# Mutational series of a nanobody against a Streptomyces PH domain-containing protein

The surface covered by the binder consisted mainly of β-strands, with a short loop, and mixed aromatic and aliphatic side chains with charged ones. The target was a PH domain-containing protein from Streptomyces, and the binder was a nanobody (VHH). All structures and outcomes were computed predictions of the interface, not measurements.

Target sequence (possibly a single domain): MAVDRRNSVVVDINGVAFEDHGVSVDFSWEEIRSVHYKASGNGKALMVAVIHLDGGFFECAVEAKPRERLHQWFAHLAQVLGHYRPMG

Starting nanobody: EVQLVESGGGVVQPGGSLRLSCAASGFTLGDYKMSWVRQAPGKGPEWVSSIVESWGFTYYADSVKGRFTISRDNSKNTLYLQMNSLRPEDTALYYCAREDTRGLFNRIKSSQGTLVTVSS

Structure prediction before any mutation:
Amino acid sequence: MAVDRRNSVVVDINGVAFEDHGVSVDFSWEEIRSVHYKASGNGKALMVAVIHLDGGFFECAVEAKPRERLHQWFAHLAQVLGHYRPMG
Amino acid sequence: EVQLVESGGGVVQPGGSLRLSCAASGFTLGDYKMSWVRQAPGKGPEWVSSIVESWGFTYYADSVKGRFTISRDNSKNTLYLQMNSLRPEDTALYYCAREDTRGLFNRIKSSQGTLVTVSS
Repeated sequence: MAVDRRNSVVVDINGVAFEDHGVSVDFSWEEIRSVHYKASGNGKALMVAVIHLDGGFFECAVEAKPRERLHQWFAHLAQVLGHYRPMG
Repeated sequence: EVQLVESGGGVVQPGGSLRLSCAASGFTLGDYKMSWVRQAPGKGPEWVSSIVESWGFTYYADSVKGRFTISRDNSKNTLYLQMNSLRPEDTALYYCAREDTRGLFNRIKSSQGTLVTVSS
């Protein structure tokens, strides 16, 4: 789980869940075409994107405080996505 | 003012090809998710293809994968859809759409579209 003041990203056995400024959306693994992640341009946030089977694109950013937490989130996402989505 | 103007539609026989264009003004096309959507007579909208430059993605509906190619020319601020091996079921009004890719809230801007008819 990655979380900051307003936003969260959860990846688990059920799929991917985003919360963005009080608005939540859940994606089951069956409706997901792919999941992607990267650091934001300024290096301060985790960015996660979901591409839905129907062409929908959803993105959530979670700021890492302290900054070193970003590394921990990347390592955790790589492990979890490797478990649930071995190919990405 | 944000505008999208489609062109390139027409009547073509099955197996033929067309290239659709979508000229964008009022914004930089590469900063947004751009999509092609089609609507056949009497049916609801069907997503066809999208391009997201910030992530380097292009992706397609299964019904057109391998036959259609989405692309862009940033110097002309124009989105394209190359449609090959056209089938009668591809007959539809095609339009491009812009989405904001910076969050869960998508703002969609689209216009009239261009008609593609695939008929023998």

Residues were numbered sequentially along each chain, not by an antibody scheme. Each mutant was built on and compared with the template, the best design up to that point, beginning with the starting nanobody. Mutations always refer to the binder and were carried forward only where stated.

(1) Phe105Val+Asn106Tyr altered two CDR3 residues: Phe105 rested on target Val23, and Asn106 grazed target Phe57 and Phe58. The predicted verdict on binding was little change. Neither new side chain held a stable contact, suggesting that the phenylalanine had contributed little.

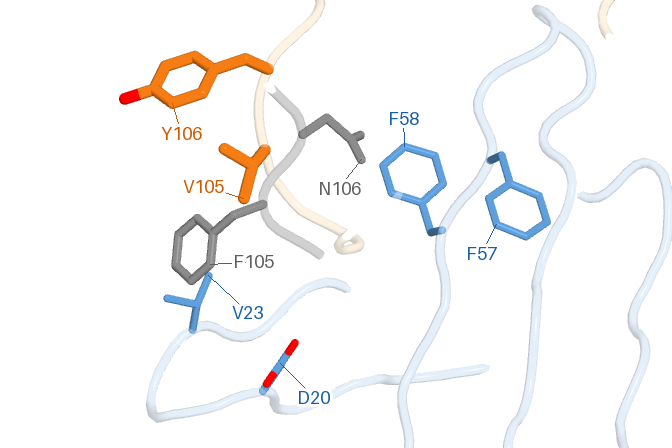
Phe105Val+Asn106Tyr near target Asp20, Val23, Phe57 and Phe58, with old side chains in gray, new ones in orange and target residues in blue. Only one of the repeated predictions is pictured each time, with dashes for its possible hydrogen bonds; the text counts only contacts that most of the models share.

(2) Thr101Gln+Phe105Trp replaced a threonine that brushed target Phe57 and Glu59 and enlarged the ring lying on target Val23. Carrying both, the nanobody was predicted to bind much like the template. Gln101 found no lasting partner, Trp105 only skimmed target Asp54, and binder Leu104 lost target Val25. The extra bulk apparently added nothing useful.

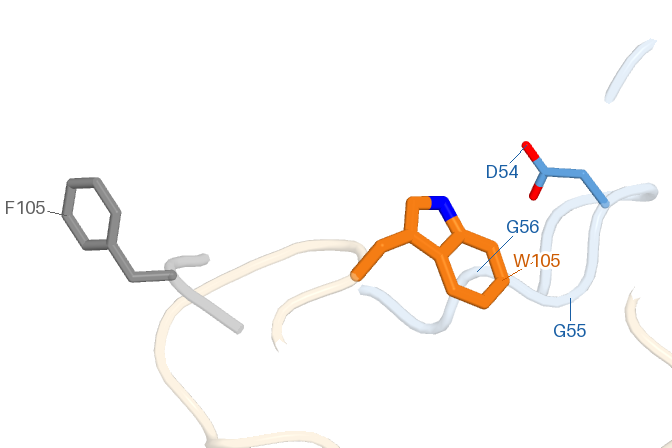
Phe105Trp near target Asp54, Gly55 and Gly56, with the old binder superposed on the new pose.

(3) Arg102Ser+Phe105Leu removed an arginine in marginal contact with target Glu59 and the aromatic ring on target Val23. Modelled affinity rose, and this mutant became the template. Ser102 made no persistent contact, while Leu105 still lay against Val23. Leucine seemed sufficient for that small hydrophobic partner, although the gain could not be assigned to either mutation.

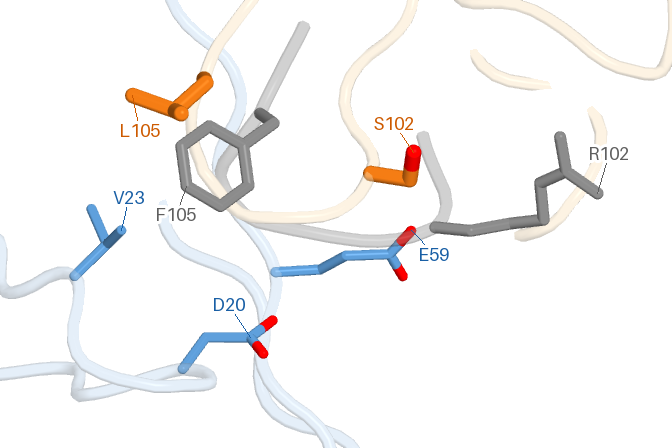
Arg102Ser+Phe105Leu with target Asp20, Val23 and Glu59.

(4) Thr101Ile changed a residue that now sat against target Phe57. Predicted engagement of the target waned. Ile101 touched both Phe57 and Glu59 of the target, but binder Leu104 lost target Phe58. A larger, wholly nonpolar group may have suited the neighboring glutamate less well than the threonine hydroxyl did.

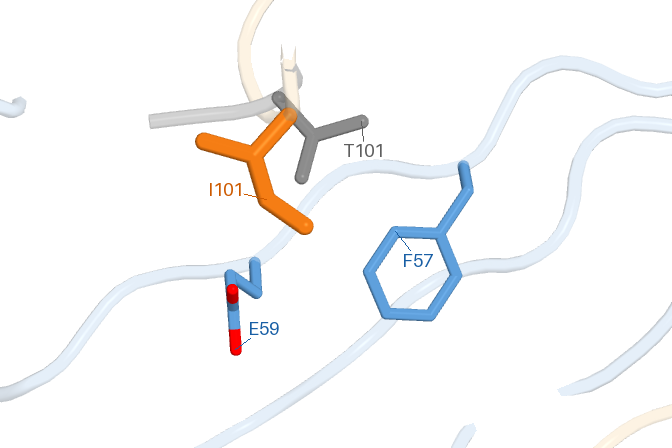
Thr101Ile beside target Phe57 and Glu59.

(5) Phe57His altered a CDR2 ring that lay against target His36, Ile51 and Phe57. For this mutant, computed binding was far lower. No reliable pose emerged, so new contacts could not be assigned. The polar imidazole was probably a poor match for this largely hydrophobic patch.

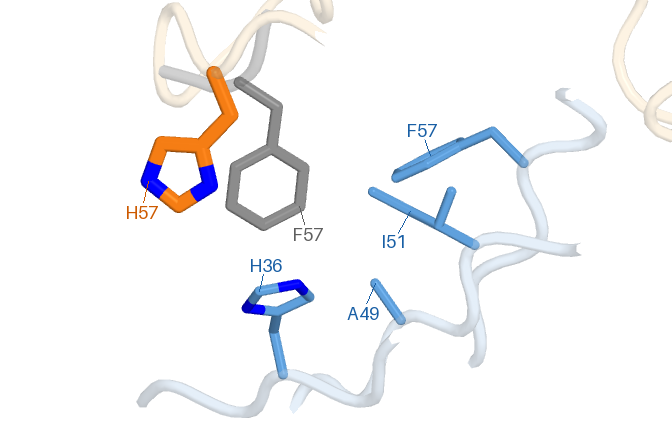
Phe57His superposed on the earlier pose, with target His36, Ala49, Ile51 and Phe57.

(6) Trp55Val+Gly103Ile replaced a tryptophan that spanned target His36, Tyr37, Lys38, Met47, Val48, Ala49 and Phe57 and hydrogen-bonded to target Glu59. Binder Gly103 lay just within reach of target Asp20 and Val23. With both mutations installed, the nanobody was a far inferior binder in the prediction and could not be placed with confidence. Loss of the broad indole surface was a plausible cause, though crowding at position 103 could also have contributed.

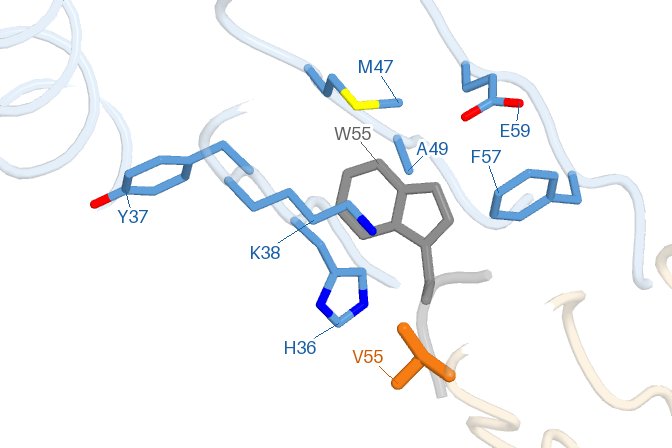
Trp55Val superposed on the earlier pose, with target residues including His36, Lys38, Met47 and Glu59.

(7) Val52Trp+Gly103Asn enlarged a valine resting on target Phe57 and the glycine bordering target Asp20 and Val23. The computed verdict was much weaker binding, with no dependable pose. Either larger side chain might have obstructed the close approach of the binder loops.

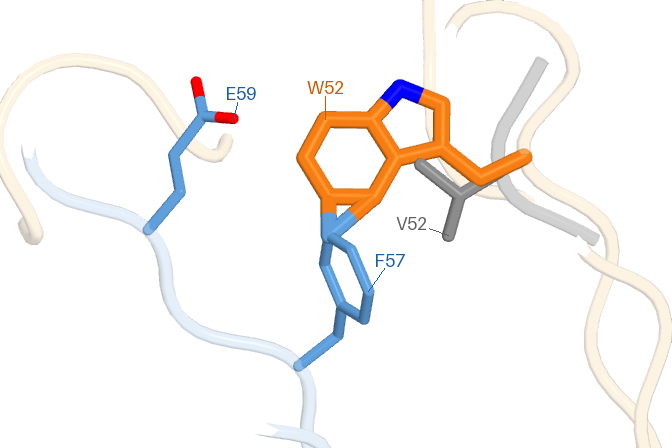
Val52Trp beside target Phe57 and Glu59.

(8) Phe57Ile exchanged the binder ring that contacted target His36, Ile51 and Phe57 for a branched aliphatic group. Carrying it, the nanobody was predicted to bind better, and it became the template. Ile57 kept only His36, and binder Leu104 lost target Phe58, but the backbone of binder Tyr60 gained a hydrogen bond to target Arg33. A smaller side chain that remained nonpolar may have let the adjoining backbone settle closer.

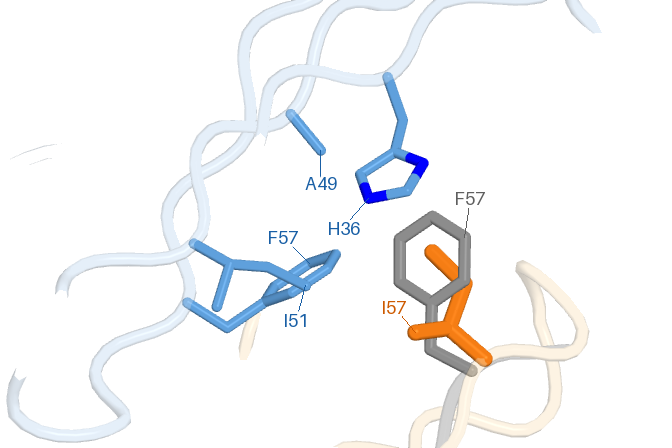
Phe57Ile with target His36, Ala49, Ile51 and Phe57.

(9) Lys33Phe+Tyr59Ile changed two residues that each hydrogen-bonded to the backbone of target Gly55. Lys33 also leaned on target Phe57, and Tyr59 on target Ile51 and Gly55. Expected affinity fell sharply. Phe33 retained Phe57 and Ile59 retained Ile51, but neither reached Gly55. Releasing this target loop at both positions, or adding a rigid ring at position 33, could have explained the decline.

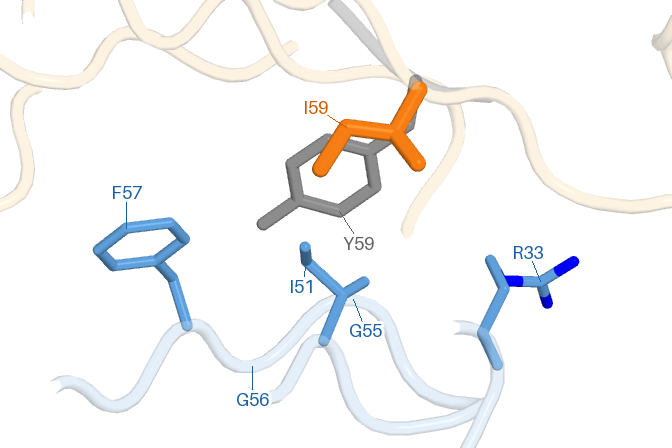
Tyr59Ile with target Arg33, Ile51, Gly55, Gly56 and Phe57.

(10) Tyr59Phe+Glu99Val removed the hydroxyl bonded to target Gly55 and a glutamate that grazed target Phe57. Modelled engagement persisted essentially unchanged. Phe59 covered target Ile51, Gly55 and Phe57, whereas Val99 had no stable partner. The ring at position 59 therefore seemed more important than its hydrogen bond.

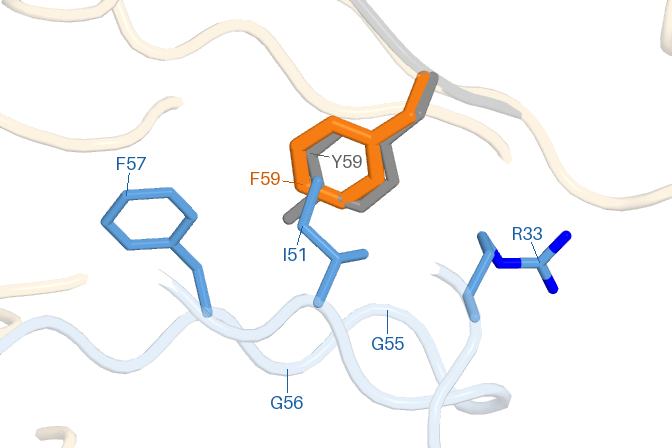
Tyr59Phe with target Arg33, Ile51, Gly55, Gly56 and Phe57.

(11) Trp55Ile alone replaced the indole that stretched across the target strands bearing His36 and Met47 and bonded to target Glu59. For this mutation, predicted binding was far lower, and no credible pose was found. Hydrophobicity by itself appeared insufficient, since isoleucine offers neither the flat area nor the hydrogen-bond donor of tryptophan.

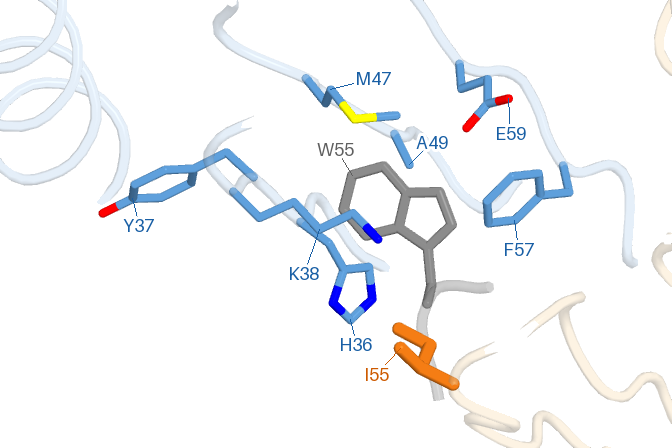
Trp55Ile superposed on the earlier pose, with target residues including His36, Lys38, Met47 and Glu59.

(12) Lys33Arg substituted the lysine that lay on target Phe57 and bonded to the backbone of target Gly55. With arginine installed, the nanobody was a roughly equivalent binder in the model. Arg33 reproduced both interactions, presumably because it too carries a donor on a flexible chain.

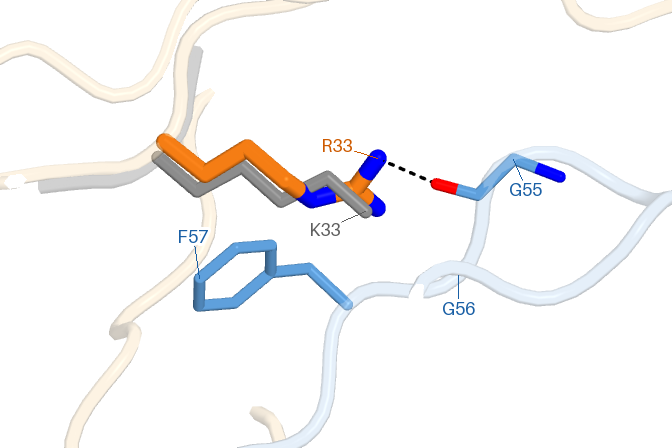
Lys33Arg beside target Gly55, Gly56 and Phe57.

(13) Thr58Ile altered a residue with no consistent target contact. The predicted verdict was improved binding, and the mutant became the template. Ile58 also stayed clear of the target, but new hydrogen bonds joined binder Thr101 to target Glu59 and binder Asn106 to the backbone of target Phe57. The effect was apparently indirect, and the contacts did not reveal how it arose.

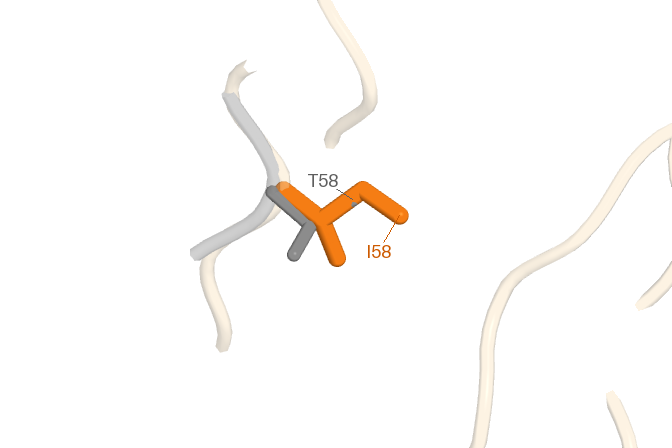
Thr58Ile, with no target residue near enough to be drawn.

(14) Val52Ile+Leu104Met changed the valine on target Phe57 and a leucine now nestled among target Phe18, Glu19, Asp20, Val23, Val25 and Phe58. Carrying the pair, the nanobody was expected to bind worse than the template. Ile52 kept its partner, but Met104 lost Glu19 and Phe58. Binder Leu105 also left target Val23, and binder Asn106 lost its hydrogen bond. Either change of shape may have shifted CDR3.

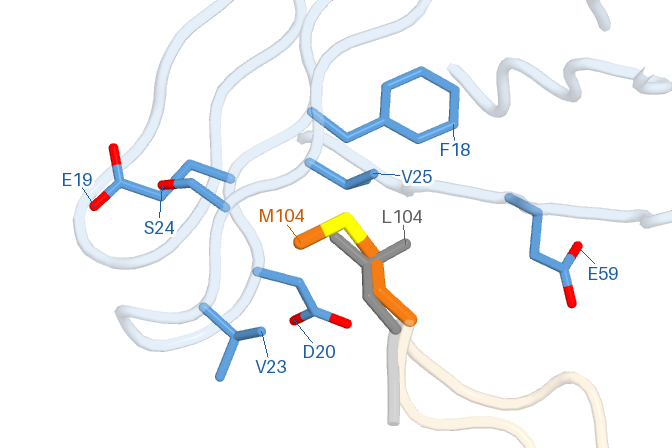
Leu104Met among target residues including Phe18, Glu19, Asp20, Val23 and Val25.

(15) Trp55Phe+Tyr59Leu shrank both the indole lying across the target strands and the tyrosine on target Ile51 and Gly55. Computed affinity fell steeply, and the pose became uncertain. Phenylalanine may have been too small and could not hydrogen-bond to target Glu59, but the loss of the ring at binder position 59 confounded that reading.

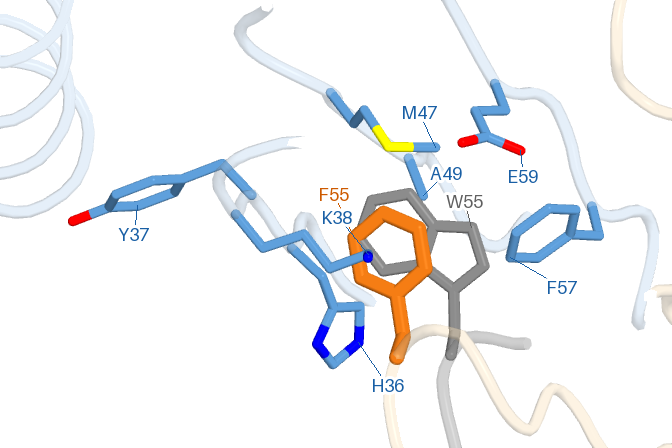
Trp55Phe with target residues including His36, Lys38, Met47 and Glu59.

(16) Trp55Asn+Leu104Arg put polar groups in place of the tryptophan over target Met47 and Ala49 and the leucine against target Phe18, Val23 and Val25. Predicted engagement waned drastically, leaving no trustworthy pose. Both hydrophobic patches had probably lost suitable partners, although removing the tryptophan might have been enough.

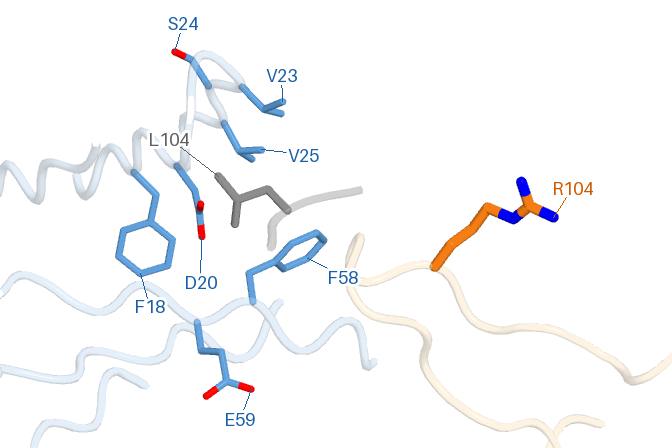
Leu104Arg superposed on the earlier pose, with target residues including Phe18, Asp20, Val23 and Phe58.

(17) Lys33Tyr+Leu104Tyr replaced the lysine at target Gly55 and Phe57 and the leucine in the patch around target Phe18. For this pair, modelled binding was lower. Tyr33 kept Phe57 and bonded to target Glu59, while Tyr104 left its patch for target Gly56. Binder Tyr59 gained target Phe57, but binder Thr101 and Asn106 lost their hydrogen bonds, and Thr101 its packing. One or both rings had probably displaced CDR3.

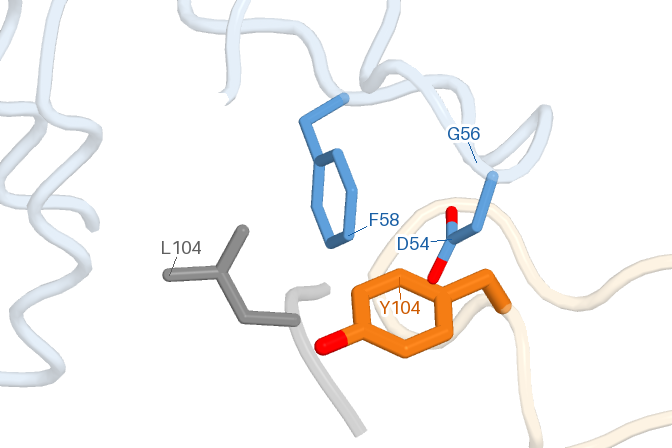
Leu104Tyr near target Asp54, Gly56 and Phe58, with the old binder superposed on the new pose.

(18) Leu104Trp alone enlarged the leucine that contacted target Phe18, Glu19, Asp20, Val23, Val25 and Phe58. With tryptophan installed, the nanobody was predicted to be an inferior binder. Trp104 retained all but Glu19 and bonded to the backbone of target Glu59. However, binder Thr101 and Asn106 lost their hydrogen bonds, and binder Leu105 lost target Val23. The indole seemed to fit only at its neighbors' expense.

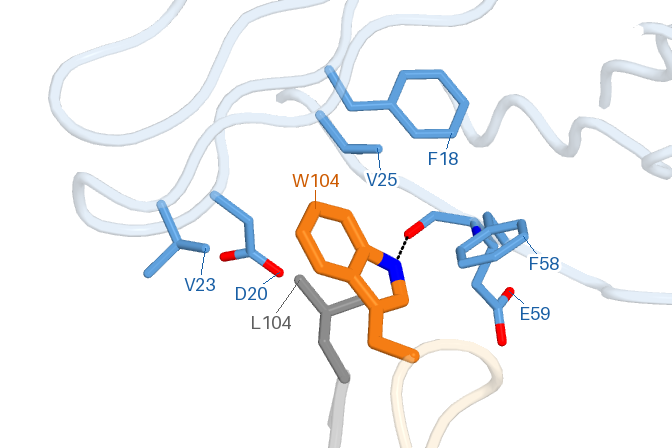
Leu104Trp near target Phe18, Val23, Phe58 and Glu59, with the old binder superposed on the new pose.

(19) Lys33Val+Leu105Arg exchanged the lysine contacting target Gly55 and Phe57 and the leucine on target Val23. Predicted affinity rose, and both mutations were retained. Val33 lay on Phe57 without the Gly55 hydrogen bond, Arg105 merely brushed Val23, and binder Asn106 gained packing against target Phe58. A compact nonpolar residue apparently sufficed at position 33, but neither mutation could be credited separately.

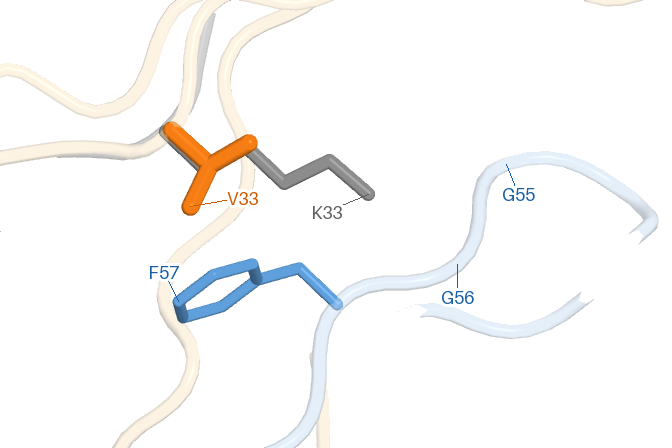
Lys33Val beside target Gly55, Gly56 and Phe57.

Mutant 19 was the best design overall. It differed from the start by Lys33Val+Phe57Ile+Thr58Ile+Arg102Ser+Phe105Arg and was predicted to bind far better, through a confidently modelled interface.

Final nanobody: EVQLVESGGGVVQPGGSLRLSCAASGFTLGDYVMSWVRQAPGKGPEWVSSIVESWGIIYYADSVKGRFTISRDNSKNTLYLQMNSLRPEDTALYYCAREDTSGLRNRIKSSQGTLVTVSS

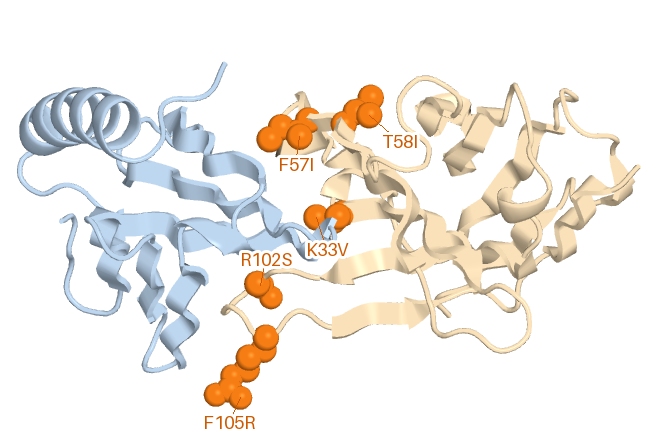
The final complex, with the target in pale blue, the binder in pale orange and side chains differing from the start as orange spheres.

The predictions favored a binder that filled two hydrophobic areas of the target strands. Binder Trp55 covered the area around target Met47 and Ala49 while bonding to target Glu59, and every mutant lacking it fared far worse. Binder Leu104 fitted the area around target Phe18, Val23 and Val25. Tryptophan was poorer there, as were double mutants containing methionine, tyrosine or arginine.

Around target His36 and Phe57, the models favored compact nonpolar residues at binder positions 33, 52 and 57, although lysine and arginine were also accommodated at 33. An aromatic ring at binder position 59 appeared to suit target Ile51 and Gly55. Polar support came from binder Ser54, Thr101 and Asn106, which hydrogen-bonded to target Lys38, Glu59 and the Phe57 backbone, respectively, and from a salt bridge between binder Asp62 and target Arg33. Binder Ile58 helped without touching the target, and position 105 tolerated varied chemistry.

The predictions argued against shrinking binder Trp55, placing histidine at 57 or placing isoleucine at 101. Less certainly, because the evidence came from paired mutations, they also disfavored aromatic residues at binder positions 33 and 52, aliphatic residues at 59, and added bulk at Gly103.